# Fitting a minibinder to holo-[acyl-carrier-protein] synthase

The surface our binder covers is mostly β-strand, with hydrophobic patches on either side of a few small polar side chains. It belongs to holo-[acyl-carrier-protein] synthase from Planctomycetaceae, and the 69-residue minibinder meets it with its first helix, a loop and its first strand. Every structure and binding verdict here comes from computation rather than experiment.

Target: MGTSLCETIRIGRLIERHGERFLSRIYTPAEIIACRERTEYLQQFTMYWAIKDATVRAIGPYAGPGLSWREVLVQEDGNYRFEIVLRGELALVADRMKIGKIMVSAAHCRTMATANVIALHESLPAL

Starting binder: PPELEKEIRKTVKEIIKLQHKSVEKLPQNFREAGLILTAPIILEFEVLGRKFKLTITVEGNEIVKIELN

The two are predicted to dock like this:
């Protein structure tokens, strides 16, 4: 299991200092669009960061040092229900670890976001 | 210092509120998976330049223990 807590002001400072260079290093173009469509876009970026960080903490220790957080794709259905799609080296790591399902929960307020990620082995009972 | 203690309490209260919201969203997925979350949630945060660790124990969908270090 991986857990993350991220402060909104930290993300705001990174965006202010680095702009699109920061965003493009961490988020996919689709994620950037999805976050910017919200009125509270900094809170959305912060929540997506926390989800990516929690996912990396859950399965990333088995990945090489060149891990891109863009390999963790965050998809939202509009009710703060999230799905994780893995790509690249992280997807290969998850396959080698026999990960069958990734479960995600997240919450945010003005100042912080938190995420919990649980990677389930594929031999667990059918869901 | 009273100011540090006020900020720690405020921050911990917000973290606990967020964890309640996050844990509540897990029940549907966990019931379908047949899993119960039993591992402690460990969160690190910083208040006025000092680092703290909050350990939250969850059983099912309930927070049953909270420790600050």
């Amino acid at each position: 299991m991986g857990t993350s807590l991220c402060e909104t002001i930290r993300i705001g400072r990174l965006i202010e200092r680095h702009g699109e260079r920061f965003l493009s290093r961490i988020y996919t173009p689709a994620e950037i669009i999805a976050c910017r469509e919200r009125t509270e876009y900094l809170q959305q970026f912060t929540m997506y960061w926390a989800i990516k960080d929690a996912t990396v903490r859950a399965i990333g220790p088995y990945a090489g040092p060149g891990l891109s957080w863009r390999e963790v794709l965050v998809q939202e259905d509009g009710n703060y229900r999230f799905e994780i799609v893995l790509r690249g080296e992280l997807a290969l790591v998850a396959d080698r670890m026999k990960i069958g399902k990734i479960m995600v929960s997240a919450a945010h307020c003005r100042t912080m976001a938190t995420a919990n990620v649980i990677a389930l082995h594929e031999s667990l009972p059918a869901l | 210092p009273p100011e540090l203690e006020k900020e720690i309490r405020k921050t911990v209260k917000e973290i606990i509120k967020l964890q309640h919201k996050s844990v509540e969203k897990l029940p549907q997925n966990f019931r379908e998976a047949g899993l119960i979350l039993t591992a402690p949630i460990i969160l690190e945060f910083e208040v006025l330049g000092r680092k703290f660790k909050l350990t939250i124990t969850v059983e099912g969908n309930e927070i049953v223990k909270i420790e600050l270090n």

Each candidate is built from, and compared with, the working design, meaning the best so far. All substitutions are in the binder, and target residues are always identified as such.

## Candidate 1: L18F, K25R, I41K

On the helix, L18 nestles among target A107, H108, C109, M112, A113 and T114, while K25 hydrogen-bonds to the backbone of target A106. Strand residue I41 rests on target T3. Would this variant lose grip on the target?

Prediction: Yes, its modelled grip loosens, and we set it aside.

No reliable pose emerges. A rigid phenyl ring may crowd the leucine's site, but we cannot assign blame among three simultaneous substitutions.

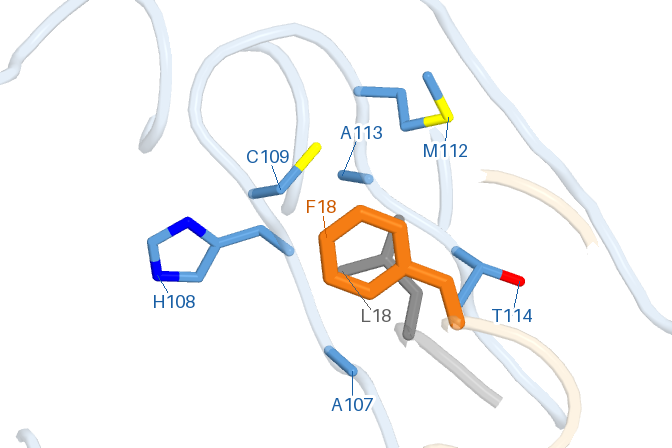
L18F, with the old side chain gray, the new one orange, and target A107–C109 and M112–T114 blue. These views use one predicted model apiece and draw its polar contacts as dashes; the text counts only contacts that most of the models share.

## Candidate 2: A33R, L35R

A33, late in the helix, touches target L127, and loop residue L35 lies against target L120. Would two arginines here change binding?

Prediction: Yes, binding is expected to weaken.

The binder's placement becomes uncertain. Long, charged side chains plausibly make poor partners for leucines, though either substitution could be responsible. Neither is kept.

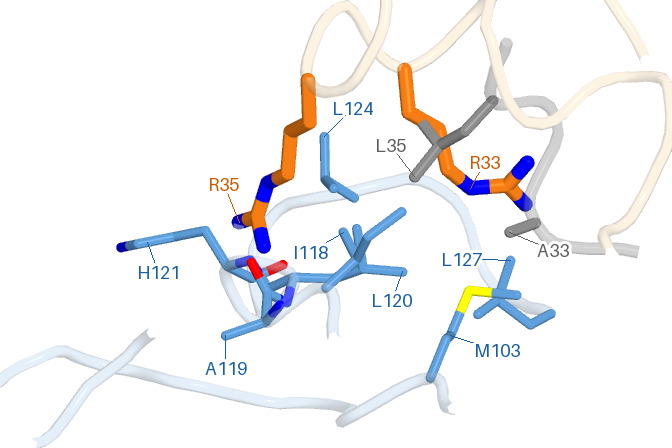
A33R and L35R laid onto the earlier pose, near target M103, I118, L120 and L127.

## Candidate 3: L18M

L18 sits against target A107–C109 and M112–T114. Suppose a colleague thinks methionine there would bind more poorly. Do you agree?

Prediction: No, computed binding is comparable, and leucine stays.

M18 retains target C109 and M112–T114 but lets go of target A107 and H108. The binder's strand gains packing against target M1, T3 and L5, while I42 loses its backbone hydrogen bond and A33 leaves target L127. A flexible hydrophobic chain seems an adequate substitute.

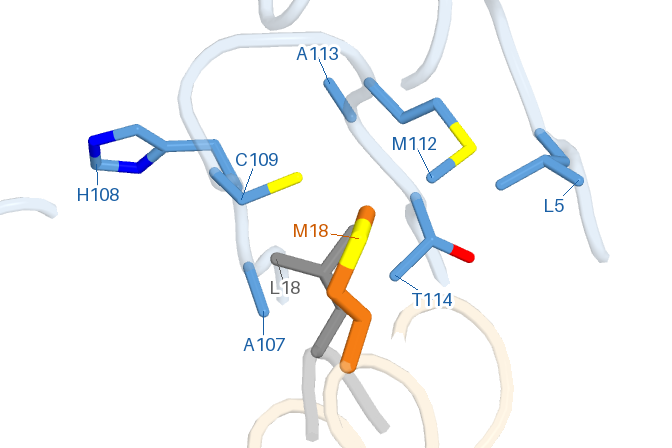
L18M beside target L5, A107–C109 and M112–T114.

## Candidate 4: S22D, F30Y, E46K

Helix residue S22 hydrogen-bonds to target S105 and N116, and F30 presses on target M103 and I118. On the strand, E46 grazes target E7. Better binder, worse binder, or equivalent?

Prediction: A worse binder, as modelled, so we drop it.

Without a dependable structure, we can only reason from chemistry. Aspartate may bury a charge where serine fitted, or tyrosine may push a hydroxyl into a hydrophobic patch. The charge reversal at 46 could also contribute.

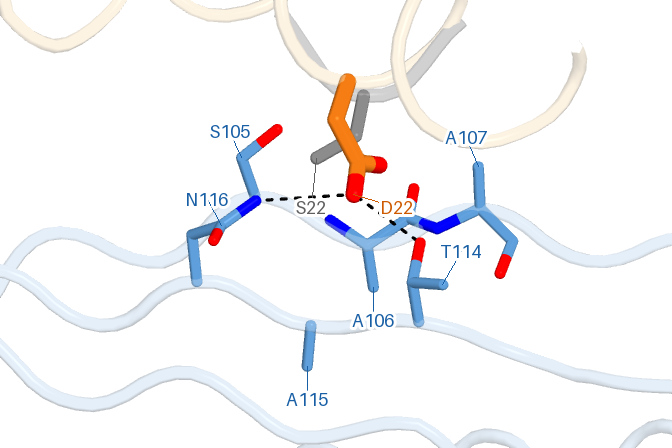
S22D beside target S105–A107 and T114–N116.

## Candidate 5: Q19M, Q28E, I42V

On the helix, Q19 hydrogen-bonds to target T114, while Q28 has no lasting partner. Strand residue I42 bonds through its backbone to target T3. Do these substitutions improve affinity?

Prediction: No, predicted affinity is poorer, and none is retained.

The new contacts cannot be established. Methionine lacks glutamine's amide, so a lost hydrogen bond is a reasonable suspect, although Q19M is not tested alone.

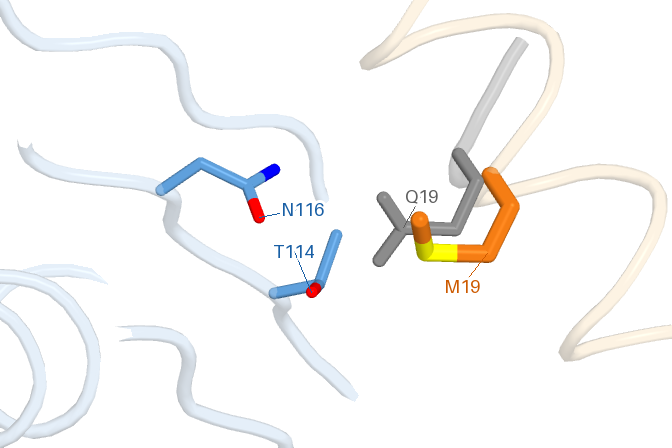
Q19M with target T114 and N116.

## Candidate 6: I41T, F45V

Both positions lie on the first strand, where I41 leans on target T3 and F45 just reaches target L5. What is your call: keep, cut, or indifferent?

Prediction: Cut; computed binding worsens.

No convincing bound arrangement appears. Both side chains shrink, which might remove hydrophobic support from the interface or from the binder's own fold.

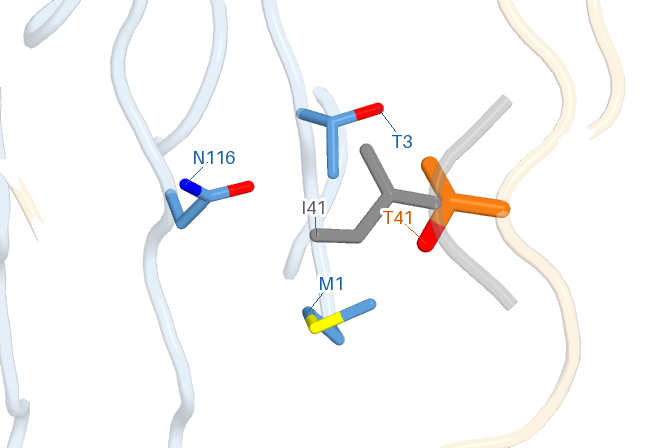
I41T laid onto the earlier pose, near target M1, T3 and N116.

## Candidate 7: I41Q

Now I41, the strand's packing partner for target T3, changes alone. Would glutamine loosen the binder's grip?

Prediction: No, the expected grip stays about the same, and isoleucine remains.

Q41 only skims target M1, G2 and T3, and I42 loses its backbone hydrogen bond. The helix may compensate: Q19 settles against target T114, L26 meets target I118, and S22 bonds to the backbone of target S105. Position 41 apparently need not be hydrophobic.

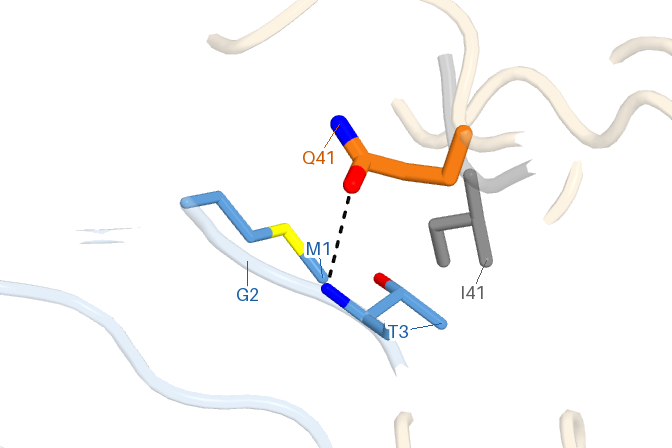
I41Q near target M1, G2 and T3, with the old binder laid onto the new pose.

## Candidate 8: S22H, L43S

S22 makes the helix's hydrogen bonds to target S105 and N116. Strand residue L43 lightly brushes target T3, S4, L5 and T114. Would this pair bind any differently?

Prediction: Yes, it is predicted to bind more weakly, and we discard it.

The pose is too uncertain to read. Histidine may be too bulky for the serine's site, which would fit the earlier loss involving S22D. Neither is tested alone, however, and L43S also removes hydrophobic bulk.

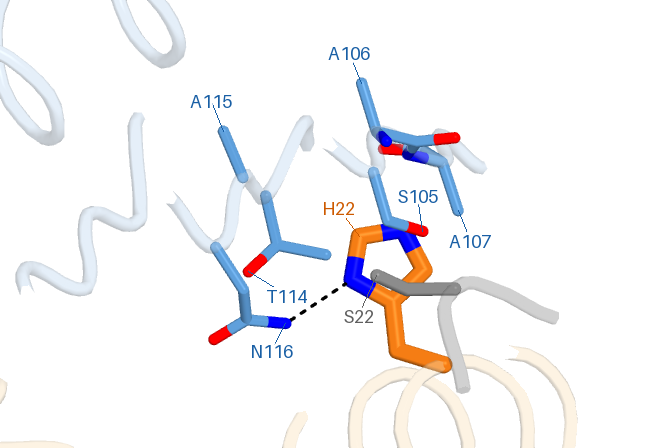
S22H beside target S105–A107 and T114–N116.

## Candidate 9: E32D

Helix residue E32 makes only glancing contact with target A126 and L127. A colleague expects that shortening it will weaken binding. Is that so?

Prediction: No, modelled binding is comparable, so we stay with glutamate.

D32 keeps the negative charge but has no persistent target contact. That light touch on the target's tail probably contributes little.

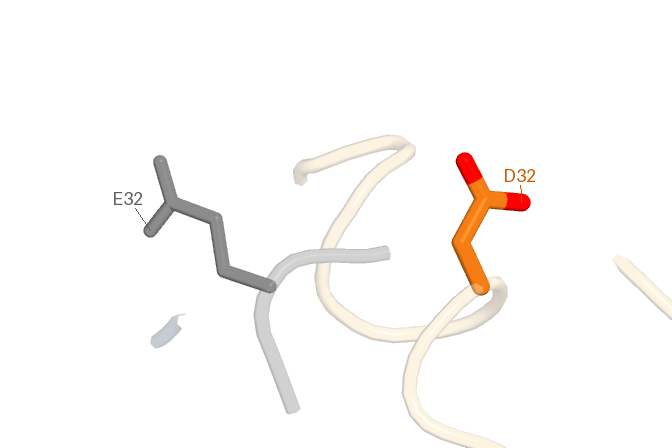
E32D, with the old binder laid onto the new pose and no target residue close enough to draw.

## Candidate 10: K25R

K25 reaches from the helix to hydrogen-bond with the backbone of target A106. How do you rate arginine on its own: better, worse, or equivalent?

Prediction: A better binder, as computed. K25R enters the working design.

R25 preserves the hydrogen bond and also lies against target Y80, while Q19 gains packing on target T114. Arginine's flat guanidinium group suits aromatic rings, which may explain the gain. Candidate 1's loss now points toward L18F or I41K.

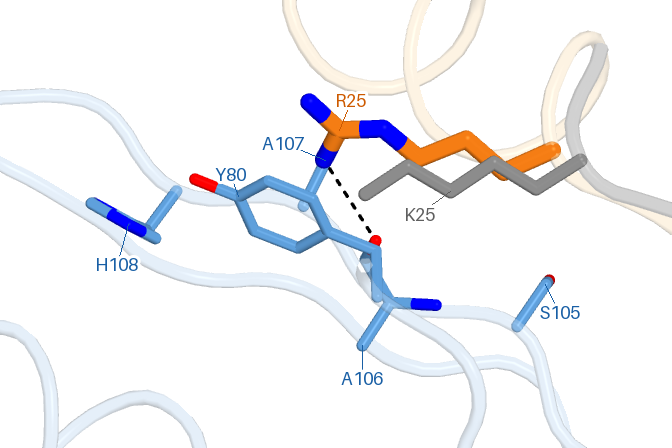
K25R with target Y80 and S105–H108.

## Candidate 11: R9E, R31K

Neither of these helix arginines holds a steady contact with the target. One substitution reverses a charge and the other conserves it. Does the pair give better affinity?

Prediction: Yes, far better predicted affinity. Both are carried forward.

E9 and K31 do not engage the target either. Elsewhere, K21 now meets target A107, and S22 and N29 hydrogen-bond to the backbones of target A106 and V104, respectively. P27 releases target M103, while N29 and A33 leave target L127. The helix may be seating differently, but the contacts do not explain why, or which substitution matters.

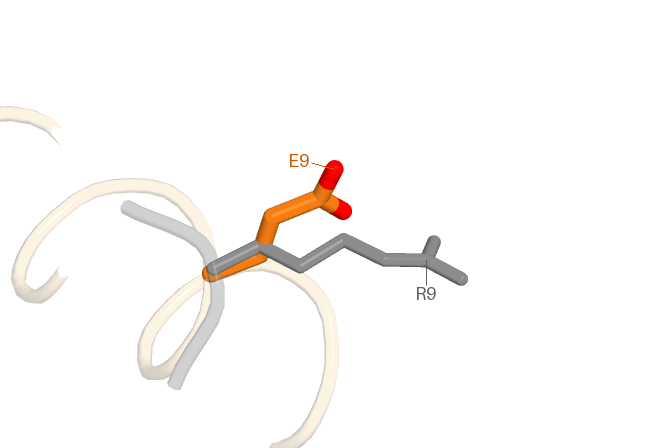
R9E, with no target residue near enough to draw.

## Candidate 12: L4I, K65G

L4 lies early in the helix and K65 on the third strand, both without a regular partner on the target. Keep, cut, or indifferent?

Prediction: Indifferent; computed binding is flat.

I4 and G65 likewise stay out of the interface, which probably explains the tolerance. The working design is unchanged.

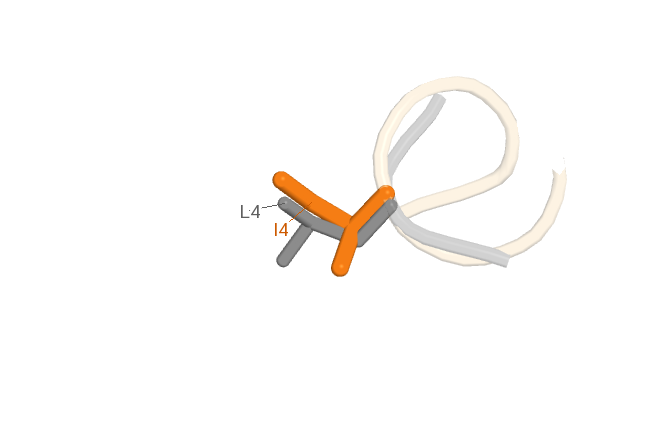
L4I in candidate 12, with no target residue within drawing range.

## Candidate 13: L4I, E59V

L4I now comes with a substitution on the second strand. Neither L4 nor E59 consistently touches the target. Would this variant lose grip?

Prediction: No, its modelled grip is essentially unchanged.

Valine offers hydrophobic surface, but neither it nor I4 finds a target partner. We adopt neither.

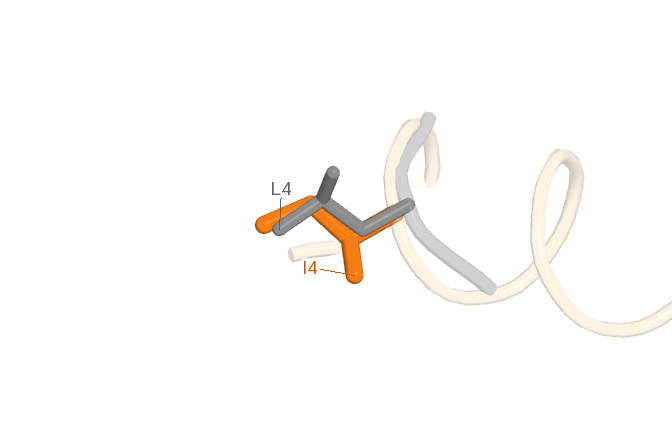
L4I in candidate 13, with no target residue close enough to show.

## Candidate 14: L4I, P27V, K51P

L4 and P27 belong to the helix and K51 to the second strand. None maintains contact with the target in the working design. Would replacing all three make any difference?

Prediction: Yes, binding is expected to strengthen. All three join the working design.

The new side chains remain off the interface, but L26 gains packing against target M103 and V104. Proline interrupts helical hydrogen bonding, so replacing P27 may let its neighbour settle. That remains an inference, since no substitution here is isolated.

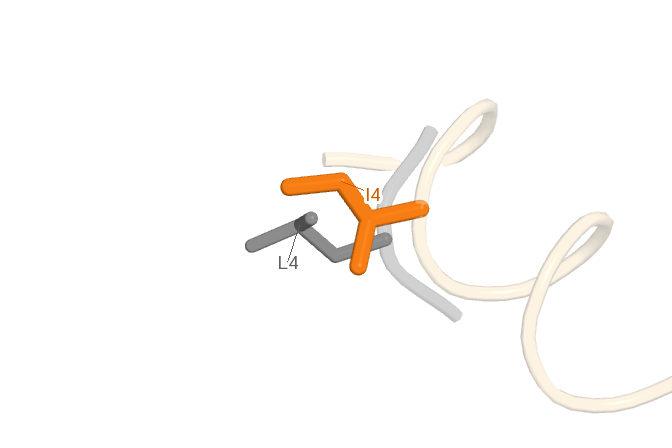
L4I in candidate 14, with no target residue near enough to appear.

## Candidate 15: E32Q, F45Y

In the working design, helix residue E32 now forms a salt bridge with target R81, and strand residue F45 rests on target L5. Our colleague suspects this pair will bind more poorly. What do you think?

Prediction: Binding is computed to be comparable, so the working design stands.

Q32 hydrogen-bonds to target R81. Y45 keeps target L5 and adds a hydrogen bond to target E7, while L43 shifts from target S4 to T3. The substitutions may each be neutral, or they may offset one another.

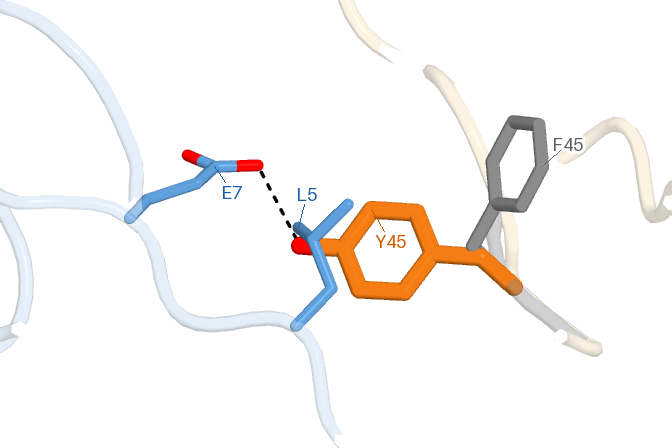
F45Y with target L5 and E7.

## Candidate 16: F45I

Here only F45 changes, giving up the ring that lies against target L5. Is isoleucine better, worse, or equivalent?

Prediction: Equivalent in modelled binding; phenylalanine stays.

I45 still contacts target L5, so a sizeable aliphatic side chain seems sufficient. Valine in candidate 6 may have been too small, but it came with I41T and in an earlier design.

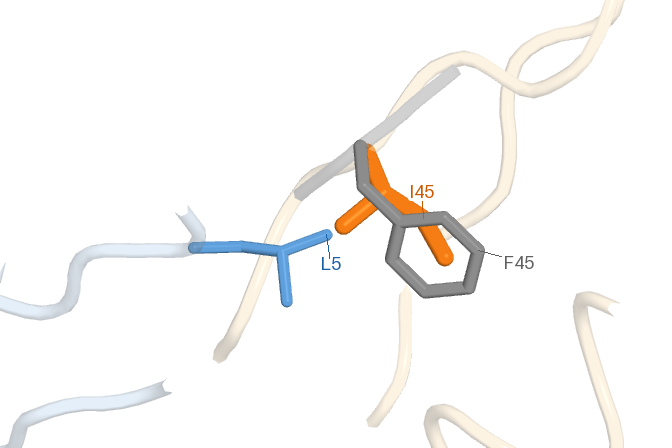
F45I beside target L5.

## Candidate 17: E14Q

Helix residue E14 now only brushes target T111 and M112. Does removing its charge improve affinity?

Prediction: No, predicted affinity is about equal, and E14 remains.

Q14 retains just a faint touch on target M112. Charge appears to matter little at this edge of the interface.

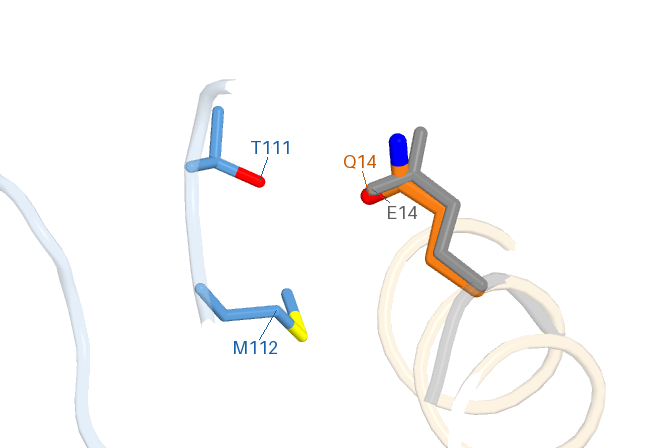
E14Q near target T111 and M112.

## Candidate 18: L18H, F30P, P40W

On the helix, L18 covers target A107–C109 and M112–T114, and F30 covers target M103, I118 and L120. Strand residue P40 grazes target M1. Your call: keep, cut, or indifferent?

Prediction: Cut; computed binding is far worse.

H18 packs only against target C109, with a backbone hydrogen bond to target T114. P30 retains only target M103, and W40 finds no stable partner. I42 loses its bond to target T3, and L43 slides from target S4 to T3. Stripping both hydrophobic patches is the likely cause, and proline may also distort the helix, but the individual costs are unknown.

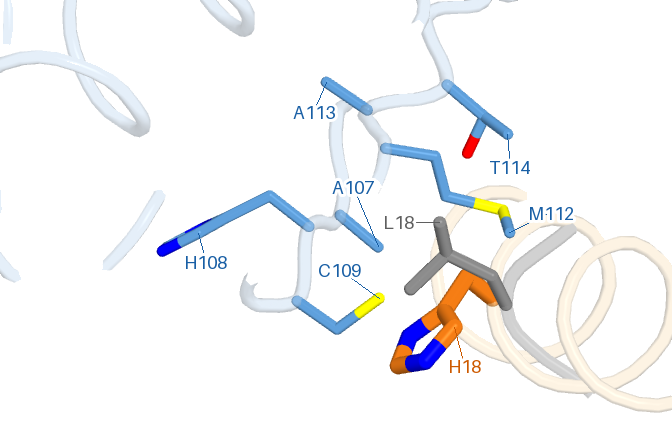
L18H beside target A107–C109 and M112–T114.

## What this target wants from a binder

The best design is candidate 14, which carries L4I, R9E, K25R, P27V, R31K and K51P. It is predicted to bind far better than the start, with a confidently modelled interface.

Final binder: PPEIEKEIEKTVKEIIKLQHKSVERLVQNFKEAGLILTAPIILEFEVLGRPFKLTITVEGNEIVKIELN

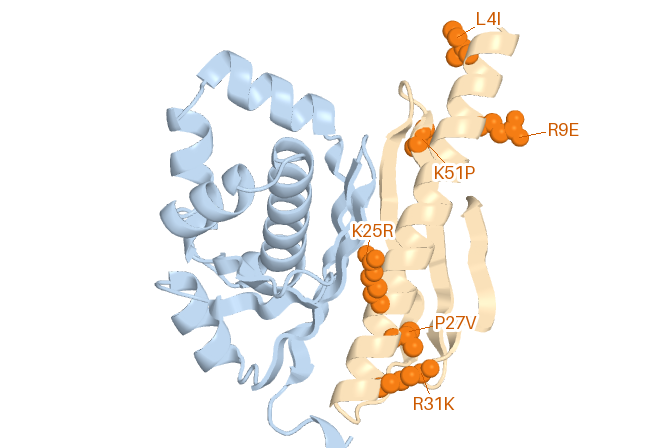
The final complex, with the target pale blue, the binder pale orange, and side chains that differ from the start as orange spheres.

The predictions favor a helix with hydrophobic anchors on two patches. Leucine or methionine at 18 suits the patch around target C109 and M112, with I15 alongside. L26 and F30 cover the patch around target M103 and I118.

Along that helix, they favor polar groups that meet the target's strands. Q19 and the small S22 bond to target T114 and S105, respectively, and both reach target N116. N29 bonds to the backbone of target V104. Arginine is preferred to lysine at 25, where it reaches both target Y80 and the backbone of target A106.

The binder's strand is more permissive, accepting glutamine at 41 and isoleucine at 45. Positions outside the interface also deserve attention, since R9E and R31K together give the largest predicted gain.

The predictions disfavor combinations that put rings at 18, larger residues at 22, methionine at 19, proline at 30, arginines at 33 and 35, or small side chains at 43 and 45. Each of those warnings comes from grouped substitutions, so none establishes the cost of a single change.